# Minibinder variants against a bacterial SnoaL-like polyketide cyclase

The binder covers a surface of this bacterial SnoaL-like polyketide cyclase made of helices, strands and proline-containing loops, with both nonpolar and polar side chains.

Target sequence: METMQQITDYQRVWSDGLNRGDVSTADEAFAPDCTIHFIGLPEPVRGVEAWKQLVAGFLTAFPDMHFTMDEGIVSGDRVAWRWHARGTHMGPLGPLPATGRAVSIWGLIVDHVVDGRVVERWEQFDQTGMLQQLGVQ

Starting binder sequence: MLSEEEKAKIRAVANEVGREVFSNGVDQFWAHILYEQYYFFGVDAEKTLEEYRKNGDPEYADKQEKFLKKLEARLAELA

Computed backbone of the complex, before any changes:
Amino acid sequence: METMQQITDYQRVWSDGLNRGDVSTADEAFAPDCTIHFIGLPEPVRGVEAWKQLVAGFLTAFPDMHFTMDEGIVSGDRVAWRWHARGTHMGPLGPLPATGRAVSIWGLIVDHVVDGRVVERWEQFDQTGMLQQLGVQ
Amino acid sequence: MLSEEEKAKIRAVANEVGREVFSNGVDQFWAHILYEQYYFFGVDAEKTLEEYRKNGDPEYADKQEKFLKKLEARLAELA
Repeated sequence: METMQQITDYQRVWSDGLNRGDVSTADEAFAPDCTIHFIGLPEPVRGVEAWKQLVAGFLTAFPDMHFTMDEGIVSGDRVAWRWHARGTHMGPLGPLPATGRAVSIWGLIVDHVVDGRVVERWEQFDQTGMLQQLGVQ
Repeated sequence: MLSEEEKAKIRAVANEVGREVFSNGVDQFWAHILYEQYYFFGVDAEKTLEEYRKNGDPEYADKQEKFLKKLEARLAELA
């Protein structure tokens, strides 16, 4: 039986891990065969191991990244989140070498949660705005 | 400066090409970062990928280059 606090605990666990540079909490917060969609991209990230790989890439790029969950809305087995993050670009971001520039980004998430773990996530954040802050012109 | 309509067209075609080239969302995500740098921000993609080959995974850089070349060809067909 899940309460409202139990339904949202996964994100607190995940965010706390991210804020200390630890992606292994994904094993607690996400189902092994989860699916993560980035709105506007056709191919989702499939599986918690691929998800950890992607996020570790971000934490390599922004080792001081700090994520804040601003608002959560629960409806049945779905949770909507609004979040923001700040960090400094001190490592490679995919093919983009470190710029040393600060970023401030925000995003929206909808999660389908089963047994306290994300089975499917839809996420949007302003990727173009992030690149603009990094000065990739 | 590209219009929003031109950007939307590039994104749509890039999504189609990405489905053809990549089998996973991680590769697709990084390809998105690269092609936006190239088309929307004027970054030299060839130089960027060469730097990545030197400092990263050359096979991954080759895959990203294949994606960009296919995207360029597909956009040229629609022009």

All structures and binding outcomes here come from computational predictions of the complex, not from measurement. Each step mutates the parent sequence, meaning the best design so far, and is compared with it. Residues belong to the binder unless labelled as the target's.

## Step 1: H32Q

H32 sits in helix 2 of the starting design, which has no reliable pose from which to read contacts. Predicted affinity for the target after H32Q: improved. Q32 rests against target L41, and a flexible amide may fit there more easily than a ring. This variant becomes the parent sequence.

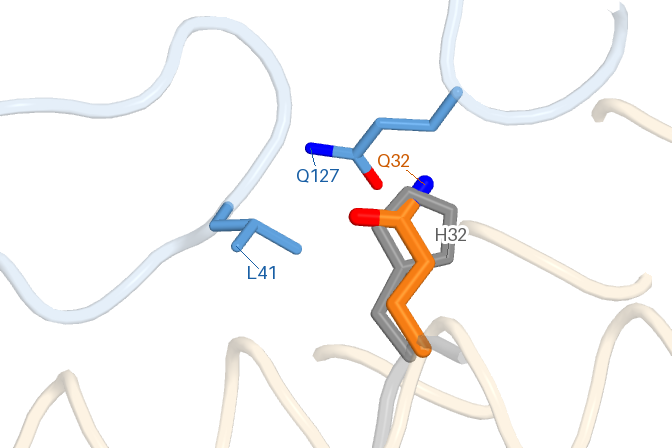
H32Q with target L41 and Q127, showing the old side chain in gray, the new one in orange and target residues in blue. In every panel, a dashed line is a polar contact in that particular model; a bond that most other predictions lack is treated as absent in the text.

## Step 2: Y60T

Y60, in helix 4, makes no consistent target contact. With Y60T, modelled affinity is maintained. T60 also stays off the target, which may explain the tolerance despite some shifted contacts elsewhere. The parent sequence keeps Y60.

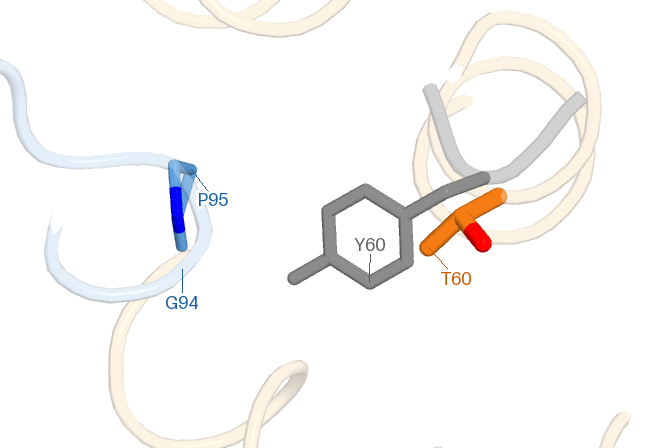
Y60T with target G94 and P95.

## Step 3: G25S

G25, in helix 2, forms a backbone-to-backbone hydrogen bond with target P44. As far as predicted binding goes, G25S is detrimental. The binder's placement becomes uncertain, possibly because such a close backbone approach leaves little room for a side chain. G25 stays.

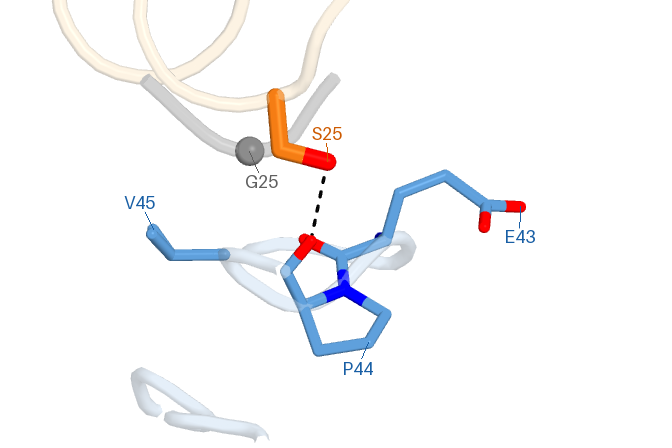
G25S beside target E43, P44 and V45.

## Step 4: N24T and Q37W

Loop residue N24 grazes target E43 and P44, while Q37 in helix 2 brushes target P95, L96, L131 and V136. Incorporating N24T and Q37W is not expected to alter affinity. T24 has no lasting contact, and W37 lies against target L96, L131, L134 and V136. The added nonpolar contact brings no net gain, and neither mutation is kept.

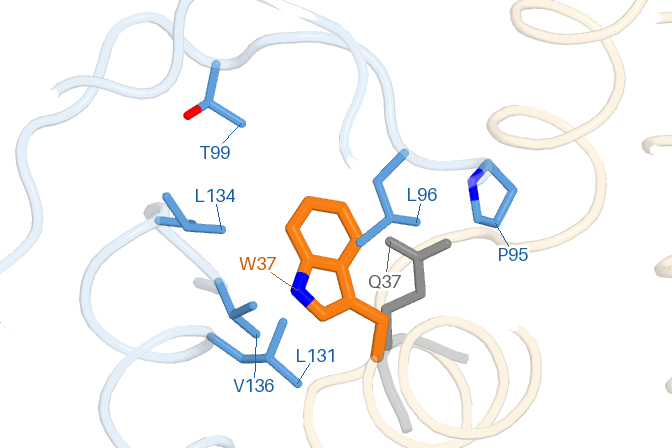
Q37W among target P95, L96, T99, L131, L134 and V136.

## Step 5: F41I and Y52F

F41 in helix 2 contacts target T128, L131, Q132 and V136, and Y52 in helix 3 covers target G94 and P95. Computed affinity after F41I and Y52F: reduced. No dependable pose emerges, and both are dropped. Isoleucine may cover less surface than the F41 ring, but the two effects cannot be separated.

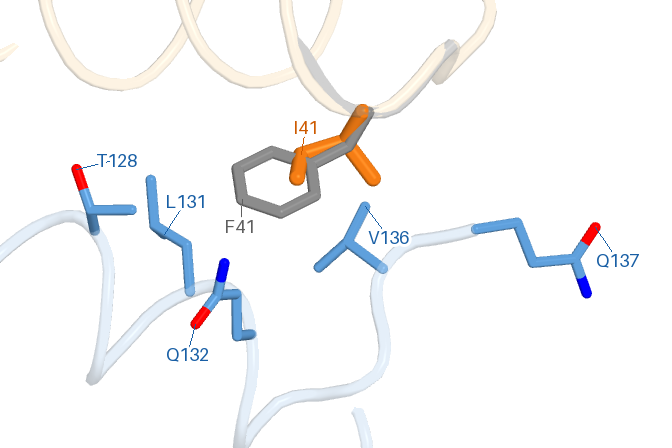
F41I with target T128, L131, Q132, V136 and Q137.

## Step 6: F29Y

F29, in helix 2, nestles among target F38, L41, L54 and F125. With F29Y, predicted affinity worsens. The complex is no longer modelled with confidence, plausibly because burying a hydroxyl among nonpolar side chains is costly. F29 stays.

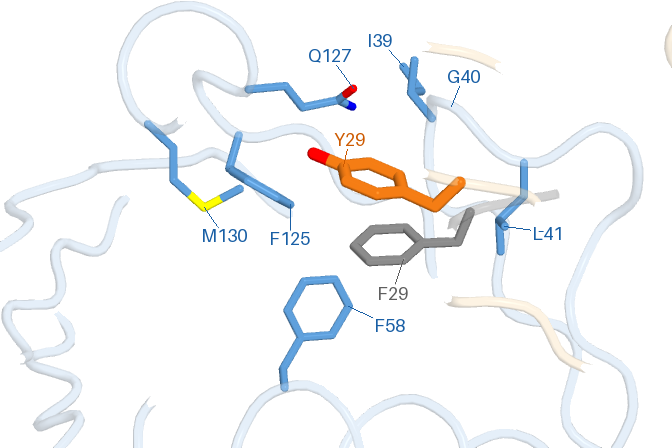
F29Y with nearby target residues including L41, F58 and F125.

## Step 7: G25P

Proline replaces G25, the backbone partner of target P44. For modelled binding, G25P is strongly detrimental. The variant has no reliable pose and is discarded. Proline adds bulk, as serine does, and also lacks the backbone NH, which probably rules out the hydrogen bond.

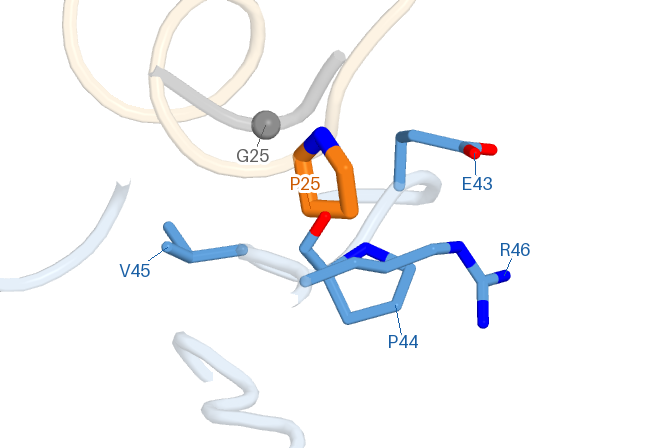
G25P laid onto the parent sequence's pose, with target E43, P44, V45 and R46.

## Step 8: Y52M

Y52 lies against G94 and P95 in a target loop. Incorporating Y52M is predicted to boost affinity. M52 keeps the contact with target P95, W30 trades target G57 for target L54 and P95, and N24 gains a hydrogen bond to the backbone of target R46. R11 and E36 lose their hydrogen bonds to target T128. Flexible methionine may let the binder settle differently, and Y52M is carried forward.

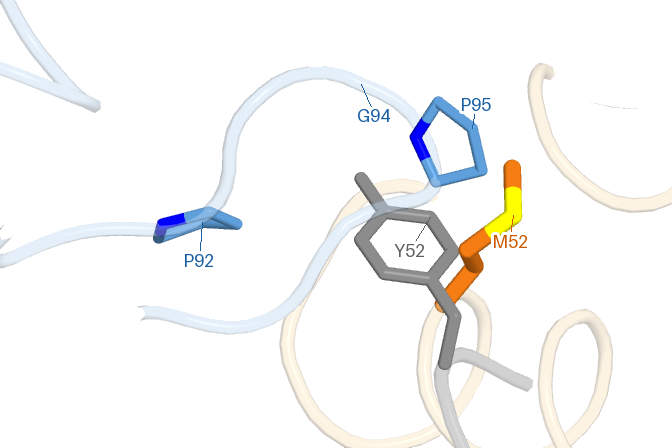
Y52M beside target P92, G94 and P95.

## Step 9: M52L

M52 rests on target P95. Expected affinity after M52L: reduced. L52 touches the same proline, so the contacts do not explain the loss. The parent sequence keeps M52.

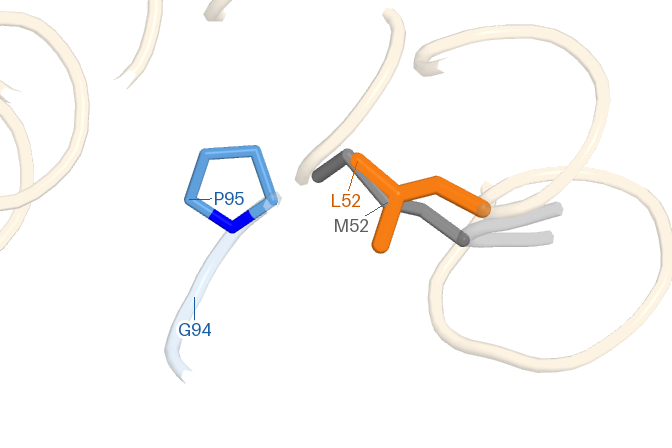
M52L beside target G94 and P95.

## Step 10: R19N

R19, in helix 1, leans on target P42. With R19N, computed affinity worsens. N19 only skims target P42 and E43, suggesting that arginine's long aliphatic stem provides useful reach. R19 stays.

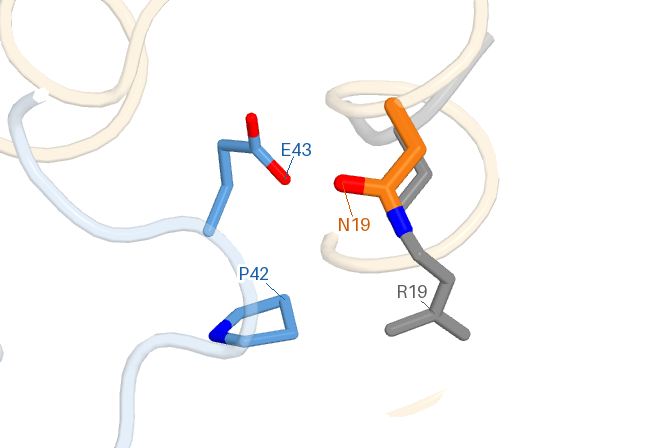
R19N with target P42 and E43.

## Step 11: I33F

I33, in helix 2, sits against target P95 and L96. As far as predicted binding goes, I33F is highly detrimental. The binder has no well-defined placement, perhaps because the rigid ring is too large for this space. I33 stays.

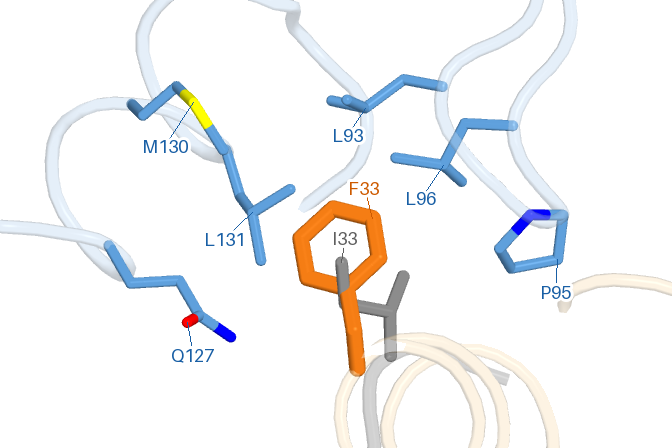
I33F laid onto the parent sequence's pose, with target L93, P95, L96, Q127, M130 and L131.

## Step 12: V43L

V43 lies in a loop and has no persistent target contact. Incorporating V43L is expected to boost affinity. L43 has no such contact either, while Q37 gains packing against target V136 and W30 loses target P95. Any effect seems indirect, and the contacts offer no clear cause. V43L joins the parent sequence.

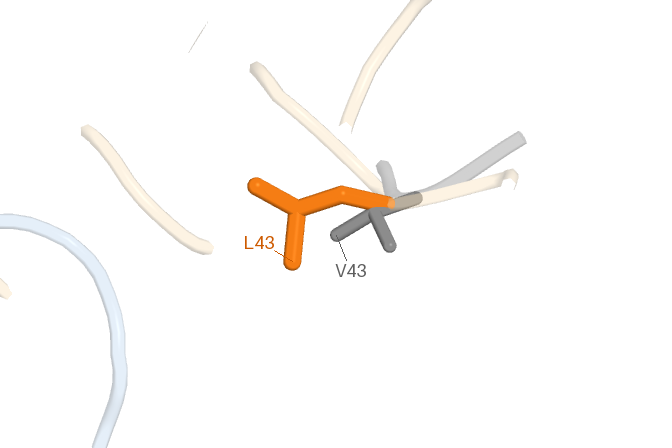
V43L, with no target residue close enough to be drawn.

## Step 13: G18L, Q37A and M52Y

G18 in helix 1 makes no regular contact, and M52 touches target P95. Q37 meets target L96 and V136, hydrogen bonding to the latter's backbone. Predicted affinity after G18L, Q37A and M52Y: improved.

L18 reaches target P42, A37 retains target L96, and Y52 sits on target P95. Among other shifts, R11 regains its hydrogen bond to target T128. Leucine's new nonpolar contact may help, but no mutation can be credited alone. All three are carried forward.

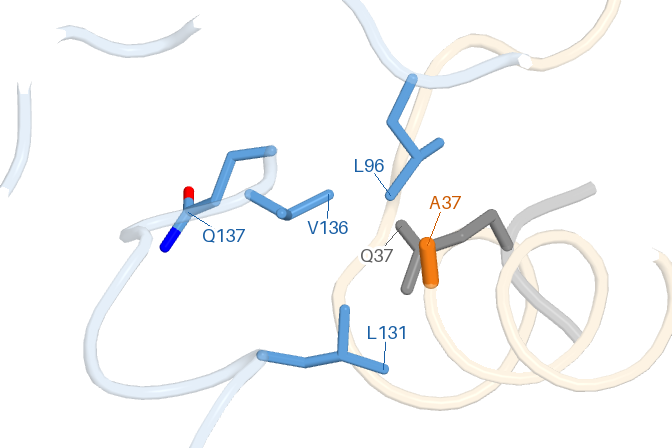
Q37A with target L96, L131, V136 and Q137.

## Step 14: L34F, E51M and Y52F

L34 in helix 2 and Y52 both contact target P95, while E51 in helix 3 has no stable target partner. With L34F, E51M and Y52F, modelled affinity worsens sharply. Both phenylalanines touch target P95, F34 adds target L96, and M51 reaches target P97. However, R11 and E36 lose their hydrogen bonds to target T128, and A37 leaves target L96. Extra bulk against this loop may displace helix 2. The set is dropped.

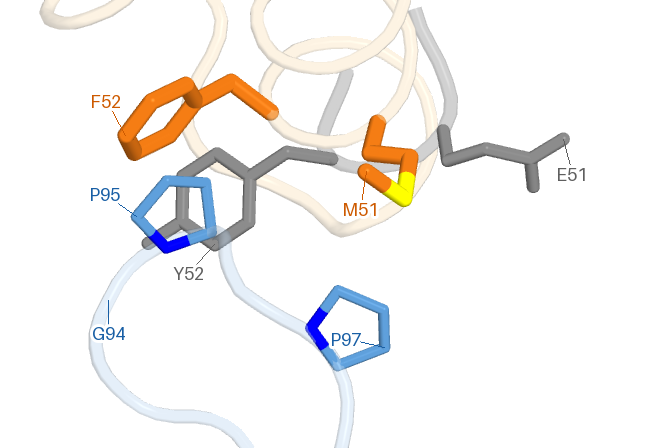
Y52F and E51M with target G94, P95 and P97.

## Step 15: I33L, T48A and Y52F

I33 contacts target L96 and Q127, T48 in helix 3 lightly touches target P95, L96 and P97, and Y52 meets target P95. For predicted binding, I33L, T48A and Y52F together are neutral. L33 contacts target L93, Q127 and M130, A48 meets target P97, and F52 stays on target P95. Both hydrogen bonds to target T128 disappear again, so neither their loss nor Y52F seems enough to explain step 14. The parent sequence is unchanged.

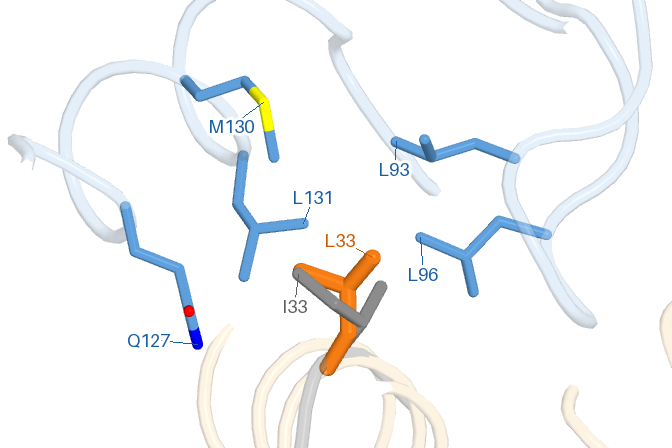
I33L among target L93, L96, Q127, M130 and L131.

## Step 16: V26L

V26, in helix 2, fits against target V45, A50 and L54. Incorporating V26L is not predicted to alter affinity. L26 contacts target Q53 and L54, apparently exchanging one patch for a comparable one. V26 stays.

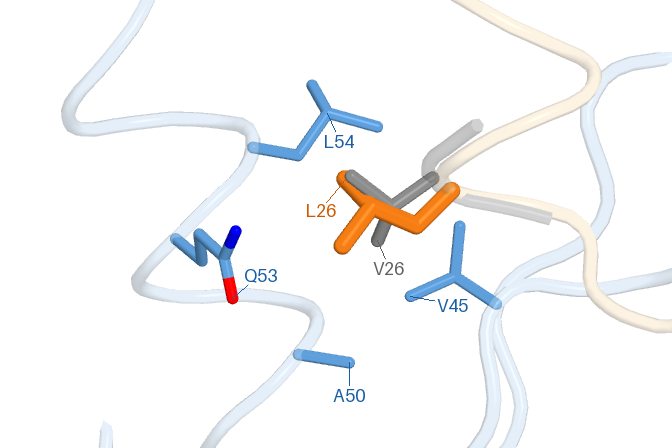
V26L with target V45, A50, Q53 and L54.

## Step 17: L43N and Q64L

In the current parent sequence, L43 touches target V136, and Q64 in helix 4 has no consistent contact. Computed affinity after L43N and Q64L: improved. N43 meets target Q137, L64 reaches target P95, and A37 gains target V136. Nonpolar cover for the proline and a polar neighbor for the glutamine could each contribute. Both mutations are kept.

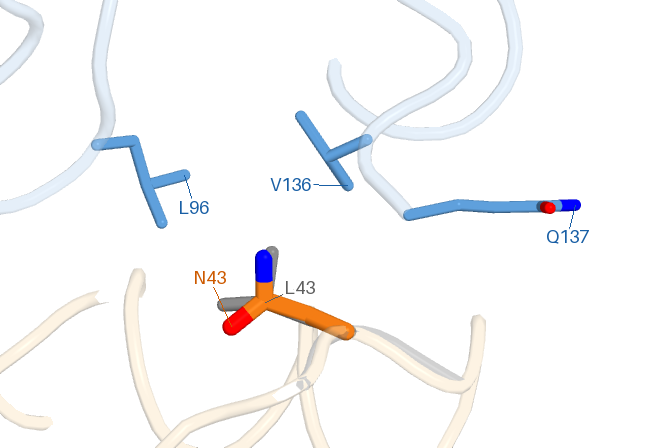
L43N with target L96, V136 and Q137.

## Step 18: E36N, A37L and F41Q

Along helix 2, E36 hydrogen bonds to target T128, A37 contacts target L96 and V136, and F41 covers target T128, L131, Q132 and V136. With E36N, A37L and F41Q, predicted affinity worsens greatly. N36 merely grazes target Q127 and L131, L37 adds target L131, and Q41 retains only target L131 and Q132. R11 also loses its hydrogen bond to target T128. Lost aromatic packing or crowding by L37 may be responsible, though neither is isolated. All three are dropped.

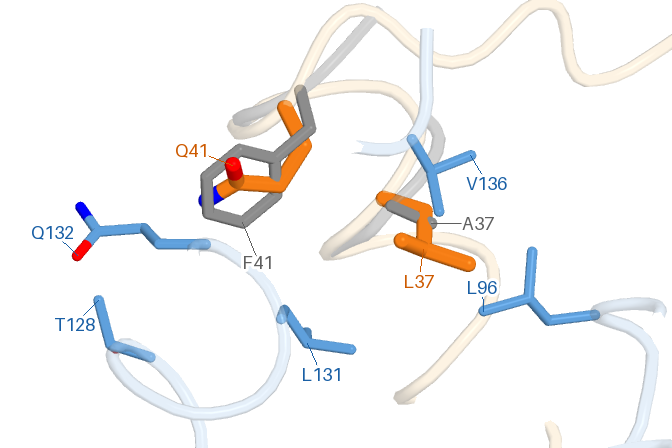
F41Q and A37L with target L96, T128, L131, Q132 and V136.

## Overall best design

The step 17 variant ranks highest, differing from the start by G18L, H32Q, Q37A, V43N and Q64L. Its interface is confidently modelled, and its predicted binding is far better than the starting design's.

Final binder sequence: MLSEEEKAKIRAVANEVLREVFSNGVDQFWAQILYEAYYFFGNDAEKTLEEYRKNGDPEYADKLEKFLKKLEARLAELA

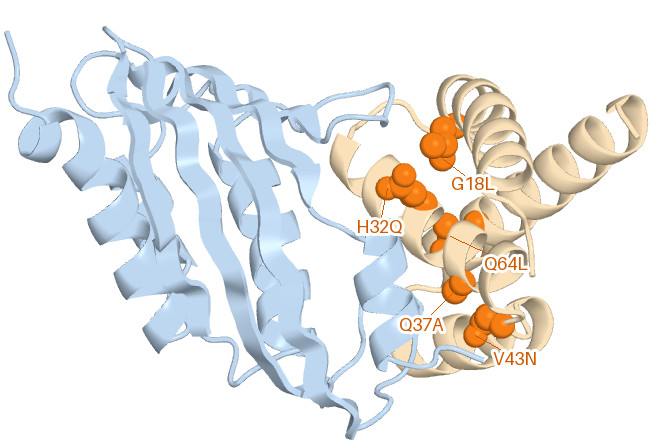
The whole final complex, with the target in pale blue, the binder in pale orange and side chains that differ from the start as orange spheres.

## What the predictions favor against this target

Helix 2 carries most of the interface. The predictions favor glycine at binder position 25 for the backbone bond to target P44, phenylalanine at 29 for the nonpolar cluster around target F38 and F125, and glutamine over histidine at 32, beside target L41 and Q127. Medium-sized aliphatic side chains suit positions 26 and 33. W30 lies against target F58 and L93 but is never varied. Alanine at 37 and phenylalanine at 41 have support only from combined mutations.

Around this helix, the favored design covers target prolines: L18 and the long R19 side chain lie on target P42, while L34, Y52 and L64 surround target P95. In single comparisons, position 52 prefers methionine to tyrosine or leucine. Hydrogen bonds to target T128 appear dispensable.

The predictions argue against serine or proline at binder position 25, a hydroxyl on the ring at 29, phenylalanine at 33, and shortening R19 to asparagine. Replacing F41 or enlarging L34 also calls for caution, since every combination that does so lowers predicted affinity.